# Shaping a minibinder against a Dyadobacter GNAT acetyltransferase

The target is an acetyltransferase (GNAT) domain-containing protein from Dyadobacter. The site of interest spans several strands and the loops and helices around them.

Target sequence: MDSIEIHNVNADDTLEIRHEVLWPDKPRNFVKVPEDEHGIHFGLYFNGAMVSVISLFADNQDIRFRKFATLPGFQGKGLGSKLLQHALTYTQAQGYTRMWCDARAEALGFYERFKFEKCSEPFFKEQIEYYKIQRML

Starting minibinder, 63 residues: MTEEEREEKLRALAREFAELVFGNGYLDDNVPAMYDMVDFFMEEYTIEELEALIEKRKERLSR

Co-folded model of the target and the binder:
Amino acid sequence: MDSIEIHNVNADDTLEIRHEVLWPDKPRNFVKVPEDEHGIHFGLYFNGAMVSVISLFADNQDIRFRKFATLPGFQGKGLGSKLLQHALTYTQAQGYTRMWCDARAEALGFYERFKFEKCSEPFFKEQIEYYKIQRML
Amino acid sequence: MTEEEREEKLRALAREFAELVFGNGYLDDNVPAMYDMVDFFMEEYTIEELEALIEKRKERLSR
């Protein structure tokens, strides 16, 4: 029987997955976020192994998520979506009013399922189109 | 084709498309889209639609 558990974790606990998924060809220090010490970090465990991570960074009543990543061997199981839903439920319960992030244009449909909407003009990083997206909590 | 074979083919195509779209975009923040996009693409597209999207993207990349 498969088990799925989501736990608060330390920033250092997320670095391996951040590195493997986001920047495997860069030094491990490259995936750190300056605000990590003050962030809220969750890890999703599948049968006892951490396979997905997300990090939250509050600013007053706003909360931004970053470094949302799921190991490639565990795709197609909805695990990243379960983790994002957990983060949404948590932040609503804590009294935050708005969640936001930077999103690639190709991911807008995915985030719309979680009630995110565009809140900026498009902007580009190395010819890749991004938007800021947000939802009320 | 069995339902299991159909699902596996759909998943493989969704994975291939996600890699074509997001494989060079690990810039600074949220790449959950690449791997959770596999689930999204499987739910939003048919096998035929994914095949067409993949071919179209490969044509762009080969120019």

All structures and binding changes here are computational predictions, not experimental observations. Each design is made from the best one so far, called the parent, and compared with it.

## The binder's loop and its flanking helices

K9L in helix 1 and L27Y in the loop leave the ranking about level. Neither this design nor the starting one has a reliable position on the target, so there are no contacts to compare. The starting design remains the parent.

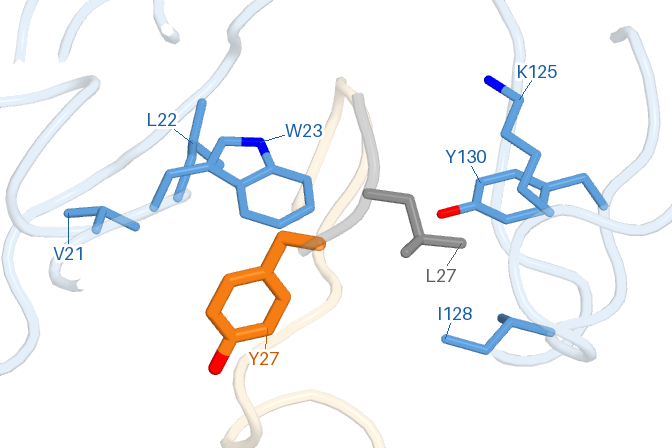
L27Y with target Leu22, Trp23 and Tyr130, showing the old side chain in gray, the new one in orange and target residues in blue. Here and below, any dashes link polar atoms that lie close in one sampled model; the text follows the consensus of the predictions, so the two can differ.

With Y26E, predicted binding is essentially unchanged. Trading an aromatic loop residue for an acid leaves the binder's placement uncertain, and the replacement is dropped.

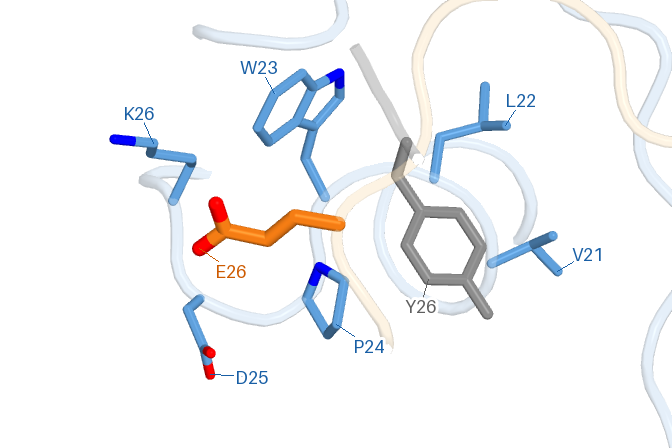
Y26E with target Leu22, Trp23 and Pro24.

The design combining F22E, A33M and Y35H ranks worse. It alters helix 1, the loop and helix 2, respectively, and with no dependable pose, contacts cannot say which change matters.

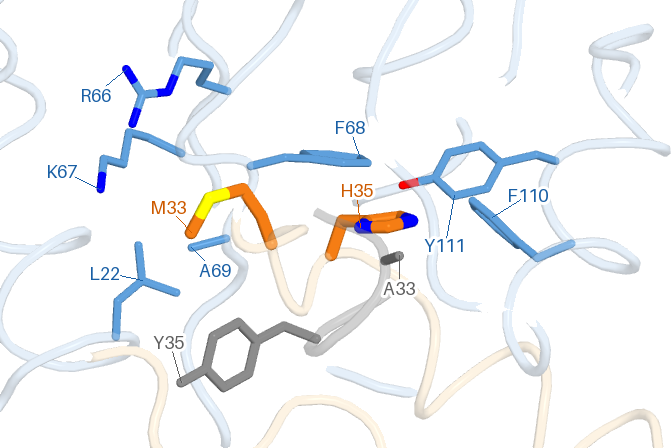
Y35H and A33M with target Lys67, Phe68 and Phe110, the old binder laid onto the new pose.

E43R, in helix 2, comes out behind in the prediction. The pose is still unresolved, though an acid-to-base switch may be a poor match for a site rich in arginine and lysine.

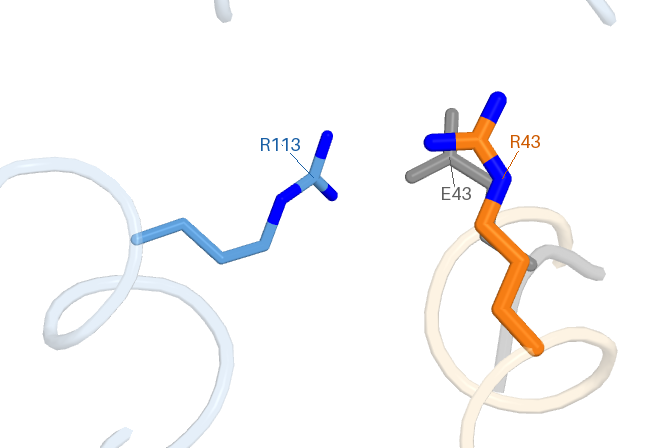
E43R with target Arg113.

Pairing R15D in helix 1 with D36Y in helix 2 gives weaker predicted binding. One reverses a charge and the other swaps a small acid for a ring, but no trustworthy contacts explain the drop.

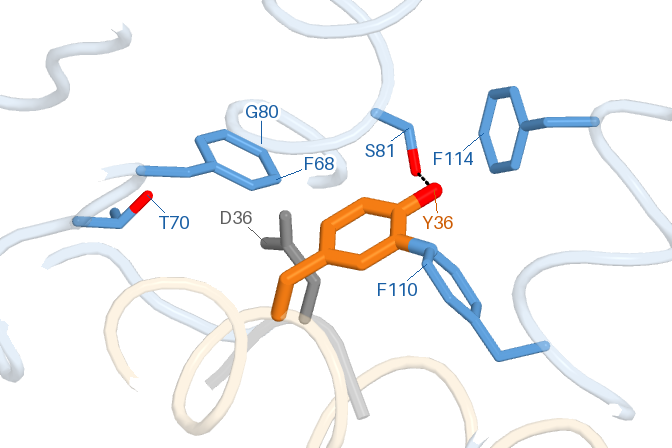
D36Y with target Gly80, Ser81 and Phe110.

L27V ranks about the same as the parent. The smaller loop side chain does not settle the pose, and the starting design stays in place.

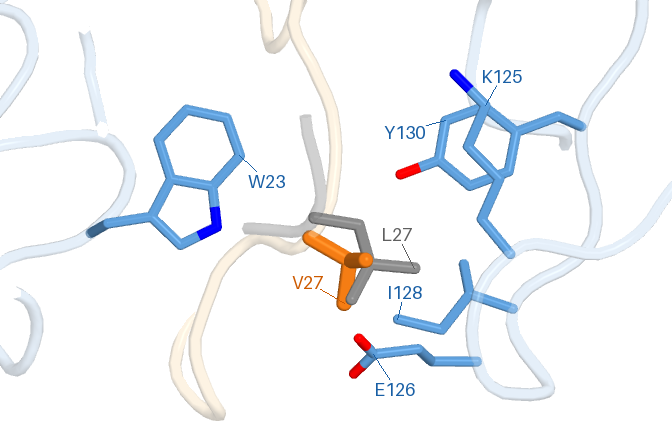
L27V with target Trp23, Lys125 and Tyr130.

F17Y, in helix 1, ranks higher and becomes the parent. The binder now has a credible pose, in which its Tyr17 only grazes target Glu106. An added hydroxyl may suit that polar surface, but so faint a contact hardly explains the gain.

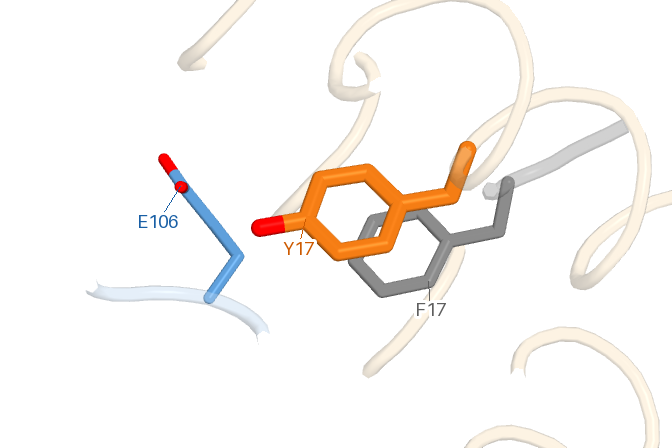
F17Y with target Glu106.

The loop replacements D28Q and D29Y together rank lower. In the parent, binder Asp28 brushes target Trp23, Arg66, Lys67 and Lys125, while binder Asp29 brushes target Leu22, Lys67 and Tyr130. Without these acids the pose becomes uncertain, suggesting that negative charge helps near this basic patch, although added bulk could also matter.

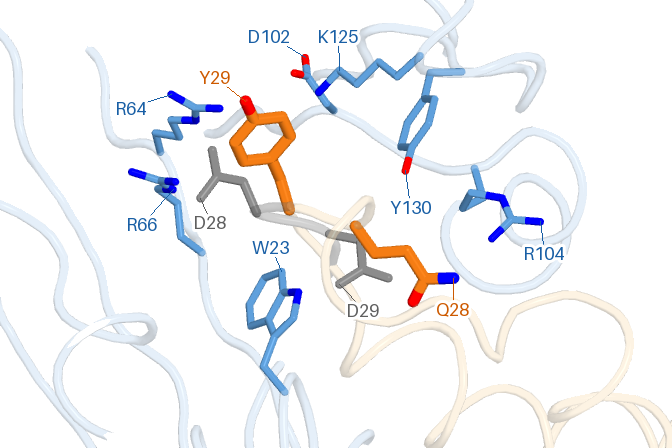
D28Q and D29Y with target Arg64, Arg66, Arg104 and Lys125.

Predicted binding is weaker with D36W. Binder Asp36, in helix 2, rests against target Gly78 and hydrogen-bonds to the backbone of target Gly80 and Ser81. A small carboxylate suits the exposed backbone amides at the start of a helix. Tryptophan cannot accept such bonds in the same way, which may be why the design loses its defined pose.

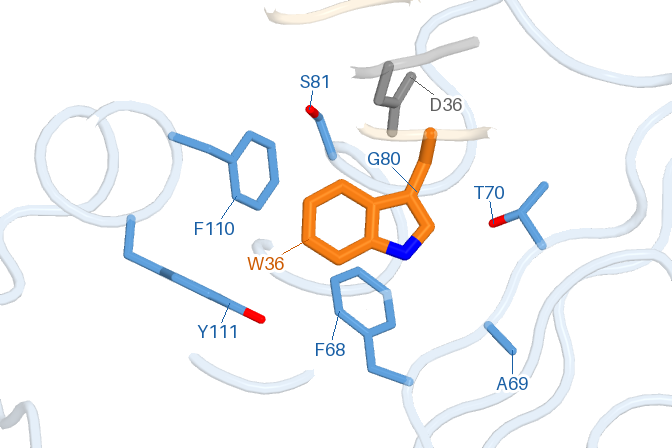
D36W with target Gly80, Ser81 and Phe110.

## Around target Arg104 and Phe110

F40V in helix 2 plus R57E in helix 3 comes out ahead in the prediction, and both are kept. Binder Val40 lies against target Gly109, Phe110 and Arg113, as the phenylalanine did. Binder Arg57 paired with target Glu106 while sitting near the like charge of target Arg104. Glu57 reverses this, bridging to the arginine and sitting near the glutamate.

Elsewhere, binder Val21 takes over from Phe22 against target Arg104, and binder Arg60 approaches that same positive charge. Binder Asp36 gives up its contacts with target Gly78 and Gly80. The trade is mixed, and neither replacement can be credited alone.

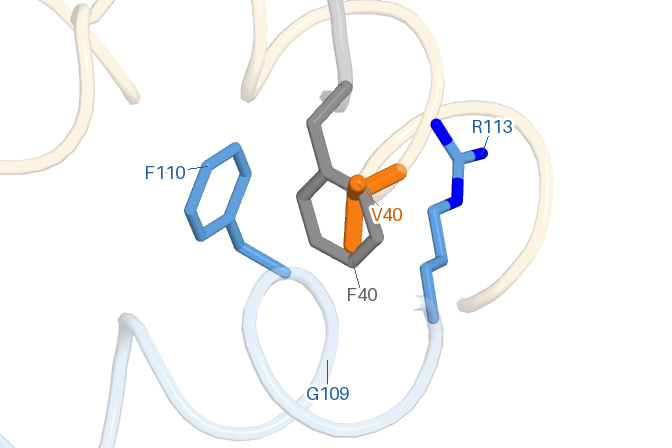
F40V with target Gly109, Phe110 and Arg113.

## The target's basic patch and glycine-rich loop

With D29E, Y35D and D39E, the design ranks far higher and becomes the parent. Binder Asp29 by now forms salt bridges with target Arg64, Arg66 and Lys67. The longer Glu29 keeps them, adds one to target Lys125 and contacts target Tyr130, though it remains near the like charge of target Asp102.

In helix 2, binder Tyr35 simply leaned on target Gln75, whereas Asp35 also hydrogen-bonds to the backbone of target Gly76, Lys77 and Gly78. Glycine-rich loops often cradle anions this way. Binder position 39 only skims target Arg113 with either acid. Binder Asp28 also gains a salt bridge to target Arg104, and binder Phe41 meets target Glu106. Positions 29 and 35 look like the main contributors, but this design isolates neither.

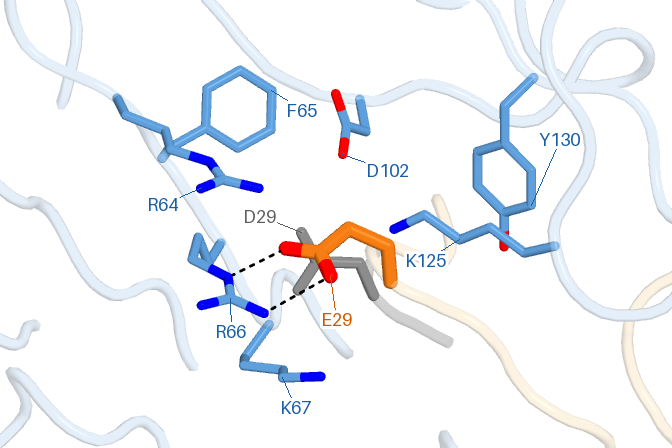
D29E with target Arg64, Arg66, Lys67, Lys125 and Tyr130.

E29R with D35P falls far behind in the prediction, and the binder can no longer be placed reliably. Arginine brings positive charge to a position that faced the basic patch. Proline cannot reproduce the aspartate's side-chain hydrogen bonds and may disturb helix 2. Either could account for the loss.

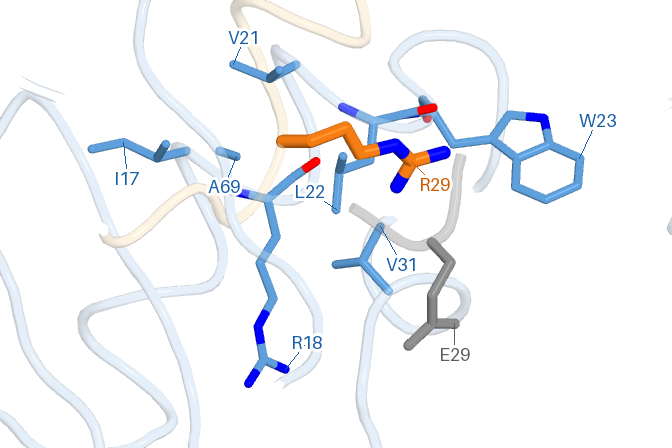
E29R laid onto the parent's pose, with target Arg18, Val21, Leu22 and Trp23.

Combining E29Q and N30K makes predicted binding far weaker, again with no settled pose. Glutamine has roughly the shape of binder Glu29 but lacks the charge for its salt bridges. Binder Asn30, also in the loop, fits against target Phe65, Arg66 and Phe68 and hydrogen-bonds to the backbone of target Lys67, Phe68 and Asp102. A long, positive lysine probably suits that niche poorly.

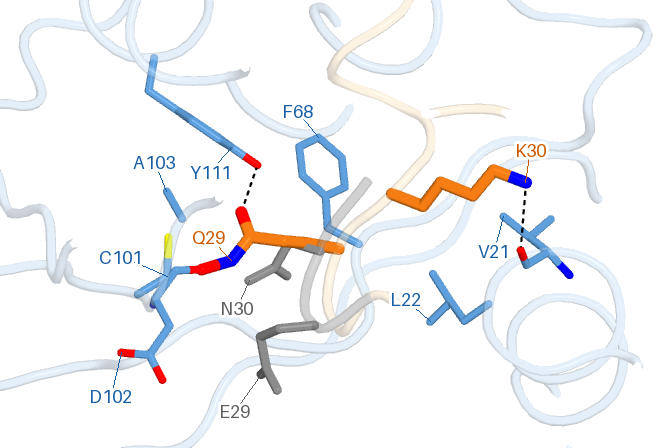
E29Q and N30K with target Phe68, Cys101, Asp102 and Tyr111.

The design carrying E29H and E43R ranks worse. Binder His29 keeps the backbone hydrogen bond to target Lys67 and hydrogen-bonds to target Lys125, but the salt bridges are gone. Binder Glu43 paired with target Arg113, where Arg43 now sets like charges together. Both changes plausibly cost something, consistent with E43R ranking lower on its own.

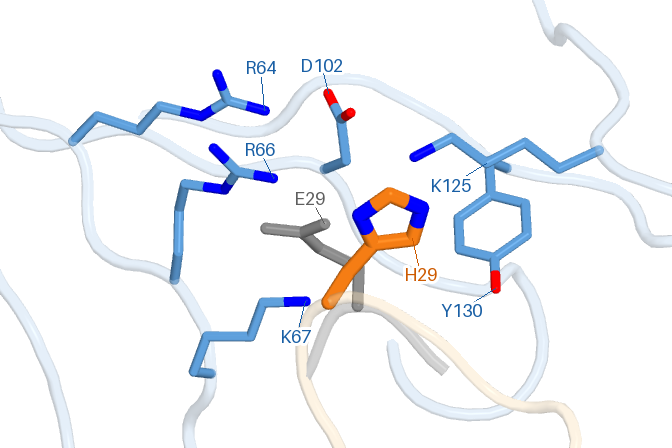
E29H with target Arg64, Arg66, Lys67 and Lys125.

D35L and E44H, both in helix 2, rank far lower as a pair. Binder Leu35 still touches target Gln75 and Gly76, but the aspartate's hydrogen bonds into that loop disappear. Binder position 44 merely shifts a glancing contact from target Gly109 to Glu112. Among other rearrangements, binder Asp36 loses a hydrogen bond to target Ser81. The likeliest reading is that hydrophobic packing cannot stand in for the carboxylate at 35.

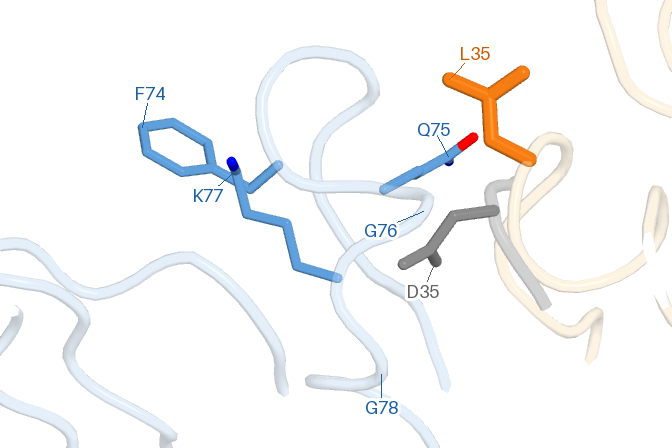
D35L with target Gln75, Gly76, Lys77 and Gly78.

## The rim of the interface

R15T in helix 1 with E44N in helix 2 gives stronger predicted binding, and both are kept. Binder Arg15 lightly touched target Gln75, while Thr15 has no consistent partner. Binder Asn44 grazes target Gly109, as the glutamate did.

The larger shifts are in the binder's loop. Its Leu27 gains contacts with target Leu22 and Trp23, and its Asp28 trades the salt bridge to target Arg104 for a backbone hydrogen bond to target Lys67. Binder Glu29 loses its backbone bond to target Lys67 and its bridge to target Lys125. These mixed changes do not clearly explain the gain.

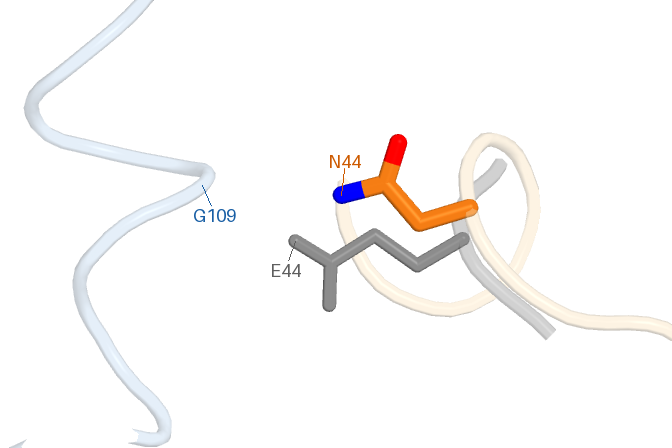
E44N with target Gly109.

## The whole interface

The best design carries R15T, F17Y, D29E, Y35D, D39E, F40V, E44N and R57E. It ranks far better than the start, and its interface is predicted with confidence.

Best sequence: MTEEEREEKLRALATEYAELVFGNGYLDENVPAMDDMVEVFMENYTIEELEALIEKEKERLSR

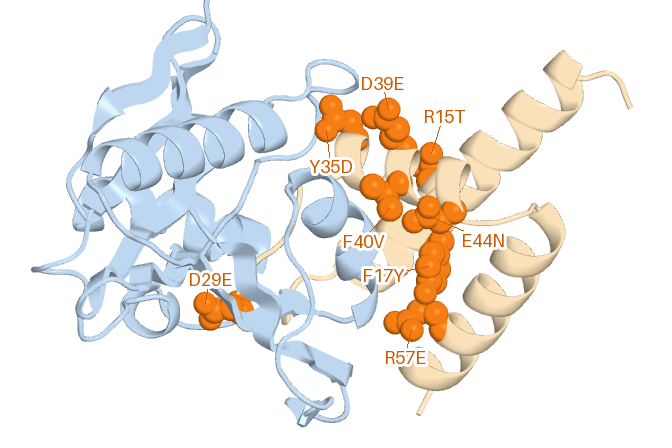
The whole complex, with the target in pale blue, the binder in pale orange and side chains that differ from the start as orange spheres.

The predictions favor acids facing this target's basic residues. In the best design, binder Asp28 pairs with target Lys125, binder Glu29 with target Arg66, binder Glu39 and Glu43 with target Arg113, and binder Glu57 with target Arg104.

They also favor short polar side chains where the target exposes backbone: binder Asn30 at target Lys67, Phe68 and Asp102, binder Asp35 in the glycine-rich loop, and binder Asp36 at target Ser81. Nonpolar packing surrounds these anchors. Binder Tyr26, Leu27 and Val31 cover the target's Val21 to Trp23 stretch, while binder Pro32, Met37 and Val40 gather around target Phe110. Tyrosine is preferred to phenylalanine at binder position 17, for unclear reasons.

On the binder, the predictions argue against a bulky aromatic at 36 and a positive charge at 43. Designs that remove the acid at 28, 29 or 35, or replace Asn30, also rank lower, though that evidence comes from combined replacements.